# Shaping a minibinder against a Microbacterium helix-turn-helix regulator

The starting design is a 91-residue minibinder that rests its first and third helices against a helix-turn-helix transcriptional regulator from Microbacterium.

Target sequence: MTTQLNDTGLALGARVRVARVASGMKQSELAAECGVSRAAIGQWEAGLTEPSASKMFAIARATNQPLDWFAEGLDSVTVRPKRLELPTF

Starting design: EEEEEEEEEEDAREEFVRRILIMMLRNLLRMLRNGSRISLSVLIMMRNILRSMKKHIDRKGGRELPDDIKEVIDVLFELVEAFIRRRREQQ

From the binder's first helix, Leu25, Leu29 and Leu32 cover target Val21, Ala22, Val18, Trp69 and Thr8. From the third, Val72 and Val75 meet target Val21, and Leu79 and Ala82 meet target Leu10. Binder Glu71 forms salt bridges with target Arg17 and Arg20. All structures and outcomes here are computed, not measured in experiments.

## p.Arg33Gly+p.Glu71Gln+p.Arg86Gly

Does this combination improve binding, or is it a liability?

It is predicted to be a major liability, with no reliable placement on the target. Neutral Gln71 cannot form salt bridges, and the glycines remove side chains that lie against target Pro66, Asn6 and Asp7. Glycine may also destabilize both helices.

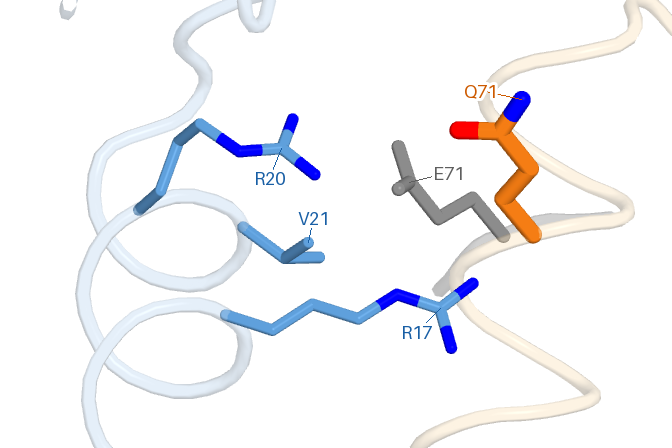
Close-up of p.Glu71Gln by target Arg17, Arg20 and Val21, with the old side chain gray, the new one orange and target residues blue. Each close-up shows one of several predicted models, with close polar atoms joined by dashes; the text follows the consensus of the predictions, so the two can differ.

## p.Glu71Asp+p.Val75Phe

Could this pair cost the binder some of its grip?

Yes, the predicted grip loosens greatly, and the binding position becomes uncertain. Aspartate keeps the charge but may be too short to reach both target arginines. Phenylalanine may crowd the space that binder Val75 fills among target Arg17, Val18 and Val21.

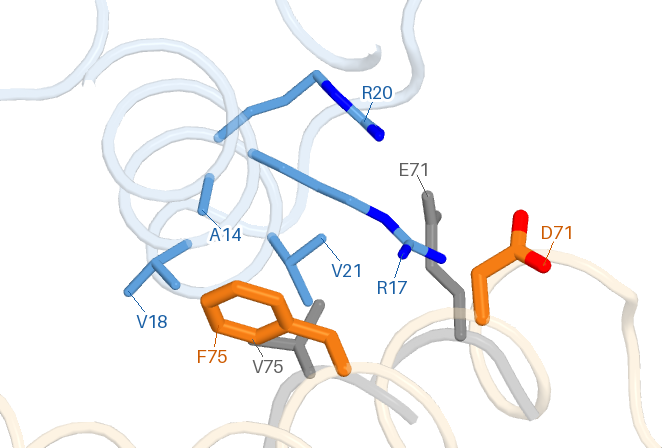
Replacements p.Glu71Asp+p.Val75Phe beside target Arg17, Val18, Arg20 and Val21.

## p.Leu29Gln+p.Asp74Gly+p.Phe83Leu

Do these replacements strengthen or weaken the complex?

They weaken the modelled complex severely, leaving no dependable arrangement. Binder Leu29 sits against target Val18 and Trp69, a hydrophobic surface that probably suits glutamine poorly. Binder Asp74 and Phe83 make little or no contact, though replacing them could affect the fold.

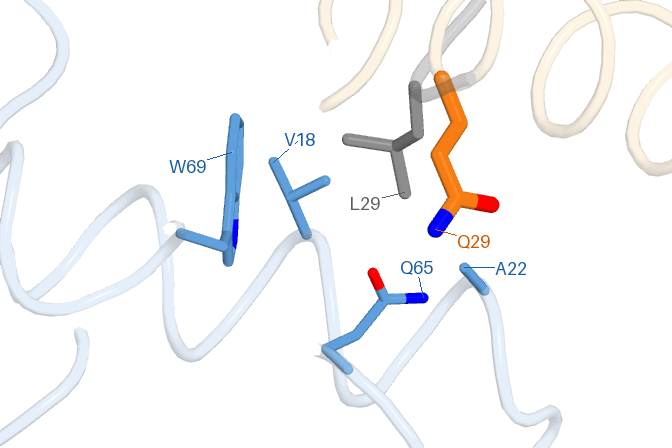
Replacement p.Leu29Gln near target Val18, Ala22, Gln65 and Trp69.

## p.Leu32Met+p.Arg33Gln+p.Ala82Phe

Is this set an improvement or a liability?

It improves predicted binding and becomes the best design so far, so all three replacements carry forward. Where binder Ala82 reaches only target Leu10, the broad ring of Phe82 also covers Asp7 and Gly9. Binder Gln33 trades contact with target Pro66 for a hydrogen bond to Gln65 and packing against Trp69. Binder Met32 leaves target Thr8 and Trp69 for Leu5 and Asp7.

The binder also shifts, bringing its Met31 against target Leu5 and its Ser36 into a backbone hydrogen bond with that residue. Fuller packing plausibly helps, but no single replacement can take the credit.

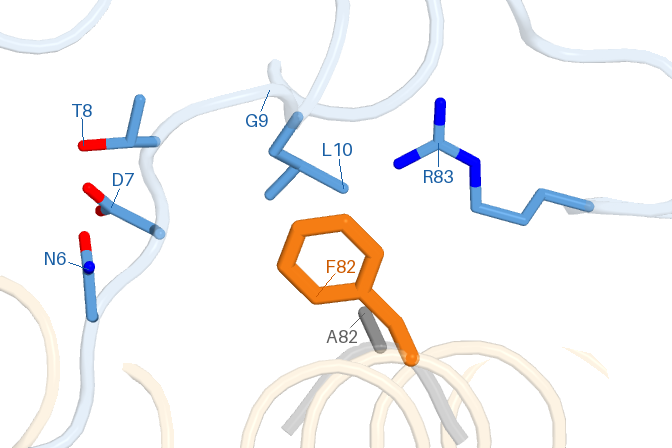
Replacement p.Ala82Phe beside target Asp7, Gly9 and Leu10.

## p.Glu71Pro+p.Arg86Leu

Might these two loosen the binder's hold?

Yes, the predicted hold is far weaker than in the best design so far, and no clear binding mode emerges. Proline removes the salt-bridging acid and may distort the third helix. Leucine's side chain cannot supply the hydrogen bonds that binder Arg86 makes to the backbone of target Asn6 and Thr8.

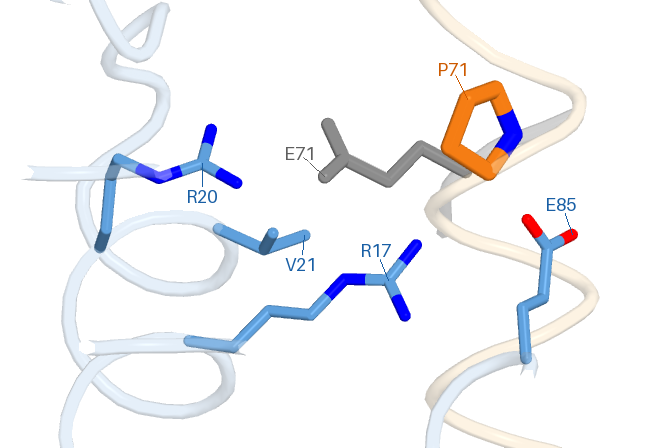
Replacement p.Glu71Pro near target Arg17, Arg20 and Val21.

## p.Gly35Asp+p.Ile38Lys+p.Arg85Glu

Is the complex stronger or weaker with this trio?

It is predicted to be much weaker. Binder Ile38 pairs its backbone with target Thr3 and leans on Leu5, whereas none of the new residues keeps a steady contact. The binder shifts, and its Met31 also loses target Leu5. Charged side chains may unsettle the loop and strand that hold the target's N-terminus.

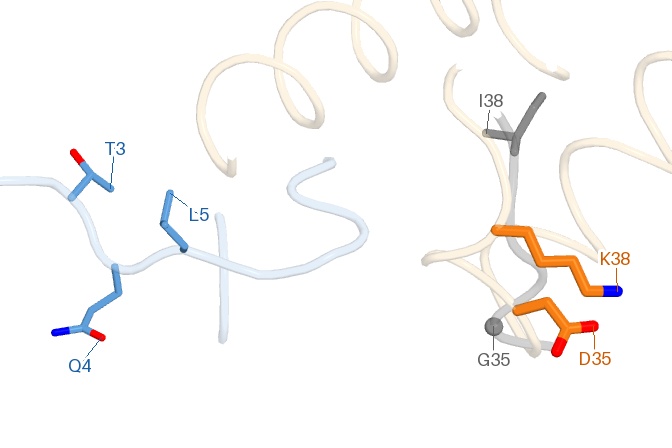
Replacements p.Gly35Asp+p.Ile38Lys with target Thr3, Gln4 and Leu5.

## p.Leu29Thr+p.Glu78Lys+p.Leu79Ala

Does this design help binding or hinder it?

It greatly hinders predicted binding, and its placement is unreliable. The two binder leucines together cover target Leu10, Val18, Gln65 and Trp69, so smaller residues probably leave gaps. Binder Glu78 has no lasting contact to lose.

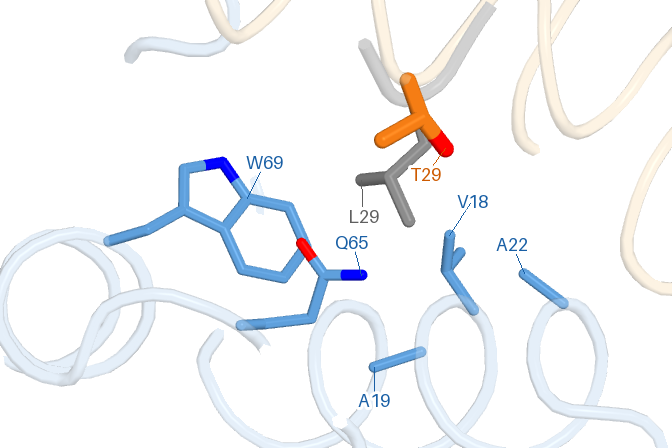
Replacement p.Leu29Thr facing target Val18, Gln65 and Trp69.

## p.Ile38Phe+p.Leu40Ala

Could the binder lose grip with these replacements?

Yes, the modelled grip loosens. Binder Phe38 loses isoleucine's contacts with target Thr3 and Leu5, and Ala40 gives up a faint touch on target Met1. New contacts with target Asp7 and Thr8 in the shifted complex apparently do not compensate. Shape may matter at position 38 as well as hydrophobicity.

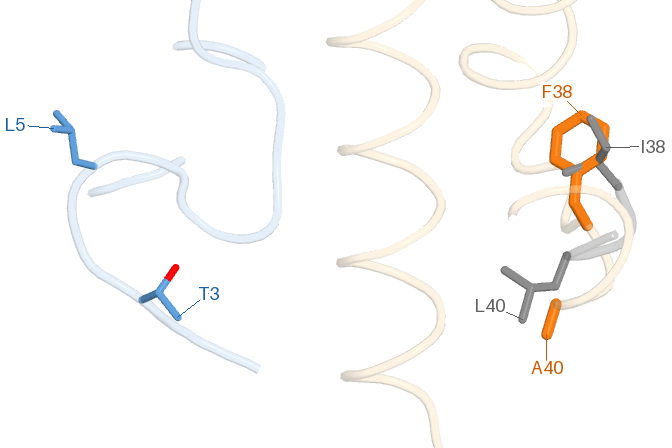
Replacements p.Ile38Phe+p.Leu40Ala with target Thr3 and Leu5.

## p.Leu28Arg+p.Val72Pro+p.Glu78Met

Does this combination strengthen the complex or weaken it?

It weakens the computed complex sharply. Binder Met78 gains contact with target Leu10 and Ala14, and Pro72 still meets target Val21, but the binder shifts and its first helix loses contacts with target Leu5, Asp7 and Gln65. Proline within a helix, or a charge near target Leu5, could be responsible.

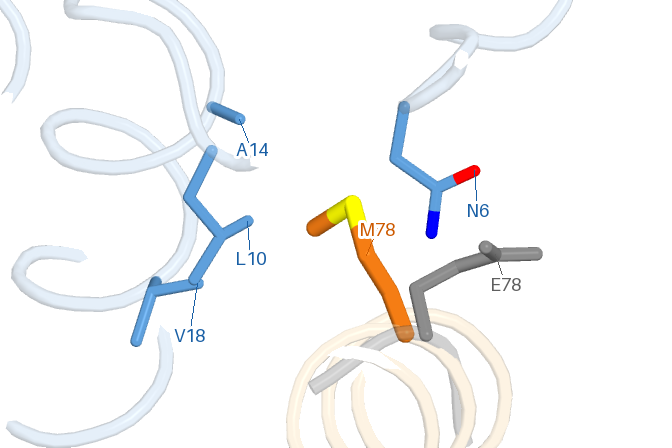
Replacement p.Glu78Met near target Leu10, Ala14 and Val18.

## p.Ser39Ala+p.Glu71Lys

Is this pair an asset for binding, or a liability?

It is a large predicted liability, with no trustworthy binding position. Lysine puts a positive charge opposite target Arg17 and Arg20, probably turning attraction into repulsion. Binder Ser39 only grazes target Met1 and Thr2, making its loss the less likely cause.

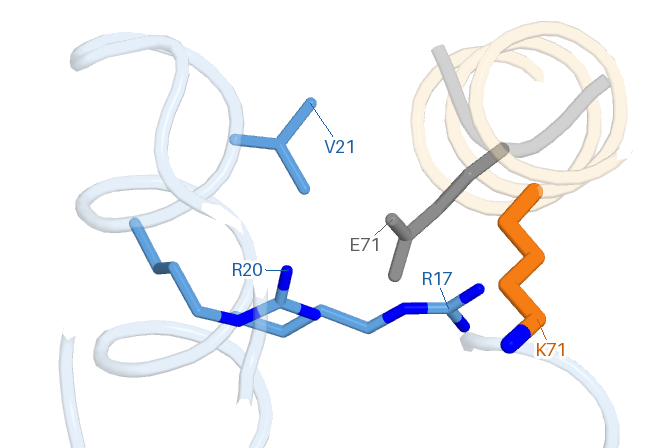
Replacement p.Glu71Lys opposite target Arg17, Arg20 and Val21.

## p.Arg26Lys+p.Glu78Asp+p.Leu79Lys

Could this set cost the binder its hold?

Yes, much of the predicted hold goes. The binder sits differently, with none of the new residues steadily engaged. It loses the hydrogen bond from its Arg26 to the backbone of target Ala22, and the packing of its Leu79 against target Leu10 and Val18, a patch unlikely to welcome lysine's charge.

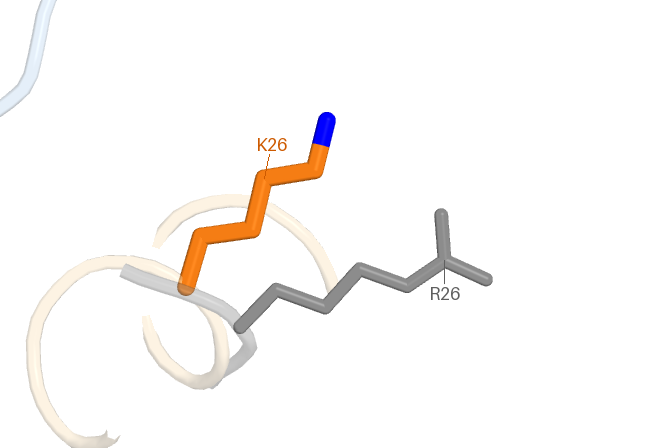
Replacement p.Arg26Lys, with no target residue near enough to draw.

## p.Glu71Arg+p.Arg85Gln

Do these two make the complex stronger or weaker?

Far weaker, in a prediction that leaves the arrangement unresolved. Binder Arg85 has no stable target contact, so the likelier cause is Arg71, which replaces the salt bridges to target Arg17 and Arg20 with a like charge.

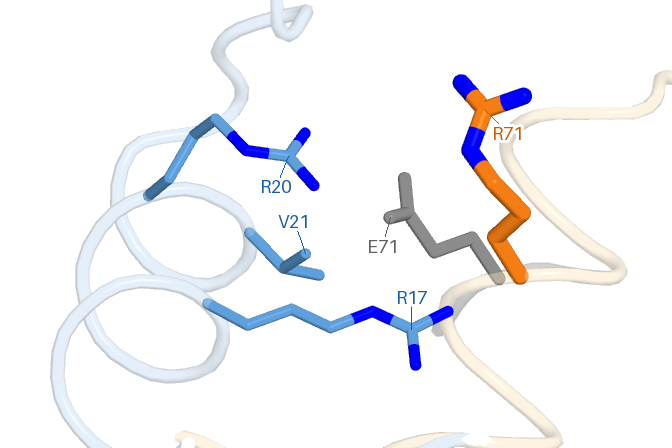
Replacement p.Glu71Arg beside target Arg17, Arg20 and Val21.

## p.Leu29Tyr+p.Glu71Asp+p.Asp74Leu

Does binding benefit or suffer from this trio?

Predicted binding suffers heavily, and no convincing placement appears. Tyrosine may be too bulky for leucine's place among target Val18, Gln65 and Trp69, while aspartate again shortens the salt-bridging side chain. Binder Asp74 merely brushes target Arg17.

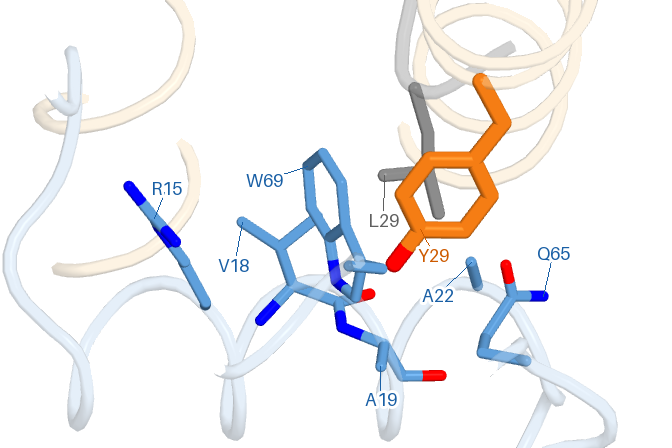
Replacement p.Leu29Tyr with target Val18, Gln65 and Trp69.

## p.Val72Thr+p.Val80Ala

Could this pair loosen the grip on the target?

No, the predicted grip tightens, and both replacements carry forward in the new best design so far. Threonine is branched like valine and keeps the contact with target Val21. Binder position 80 has no steady contact before or after, so the contacts at these positions do not explain the gain.

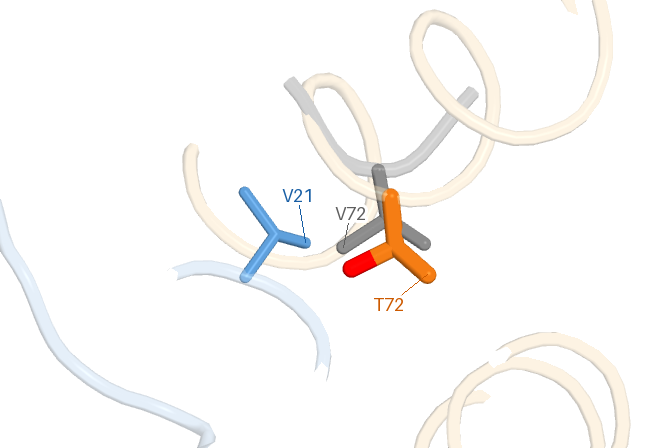
Replacement p.Val72Thr next to target Val21.

## p.Leu28Met+p.Arg37Ala+p.Arg86Lys

Do these replacements strengthen or weaken the complex?

Neither; predicted binding stays about the same, and they are not kept. Binder Met28 still meets target Leu5, and Lys86 retains the hydrogen bond to target Thr8 but not to Asn6. Binder Ala37 loses arginine's hydrogen bonds to target Thr2, perhaps offset by a new one from binder Arg87 to the backbone of target Thr3.

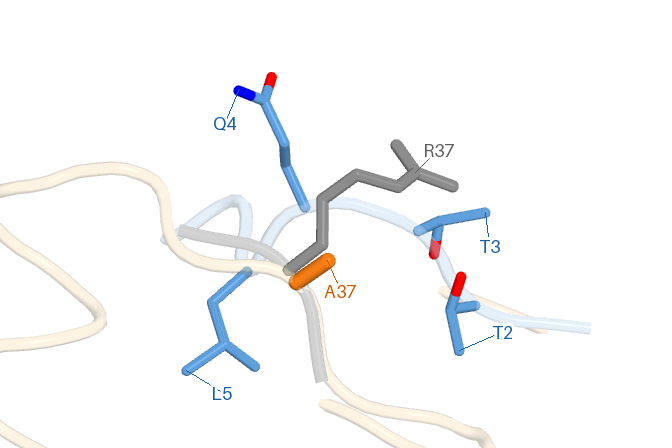
Replacement p.Arg37Ala alongside target Thr2, Thr3, Gln4 and Leu5.

## p.Leu28Gln+p.Gly35Arg+p.Thr72Asp

Does this combination improve binding, or is it a liability?

It is a severe predicted liability, and where the binder sits is uncertain. Aspartate would press a charge against target Val21, and glutamine a polar group against target Leu5. Arginine may constrain the loop where the backbone of binder Gly35 hydrogen-bonds to target Gln4.

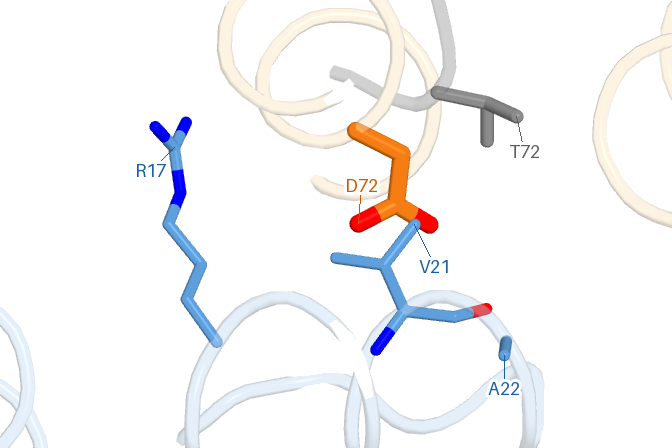
Replacement p.Thr72Asp near target Arg17, Val21 and Ala22.

## What does this target want from a binder?

The best design overall carries p.Leu32Met+p.Arg33Gln+p.Val72Thr+p.Val80Ala+p.Ala82Phe. It is predicted to bind far better than the start, with a confidently modelled interface.

Final design: EEEEEEEEEEDAREEFVRRILIMMLRNLLRMMQNGSRISLSVLIMMRNILRSMKKHIDRKGGRELPDDIKETIDVLFELAEFFIRRRREQQ

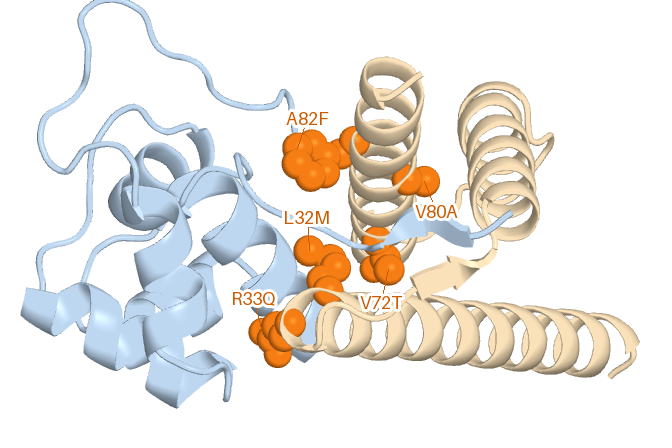
The final complex, with the target pale blue, the binder pale orange and side chains that differ from the start as orange spheres.

Because replacements always come in groups, each position's preference is an inference. The predictions favor medium-sized aliphatic residues at binder positions 29, 75 and 79 around target Val18, and glutamate at 71 facing target Arg17 and Arg20. Beside target Val21, they favor a small, uncharged, branched residue at 72, best of all threonine paired with Ala80.

They also favor binder Met32, Gln33 and Phe82 together, reaching the target's N-terminal loop, Gln65 and Trp69. Binder Gly35 and Ile38 hold the target's N-terminal strand, and a basic residue at 86 bonds to the loop's backbone. The predictions disfavor shortening, neutralizing or reversing the acid at 71, putting polar, charged or ill-sized residues around target Val18, and introducing proline or glycine into the contacting helices.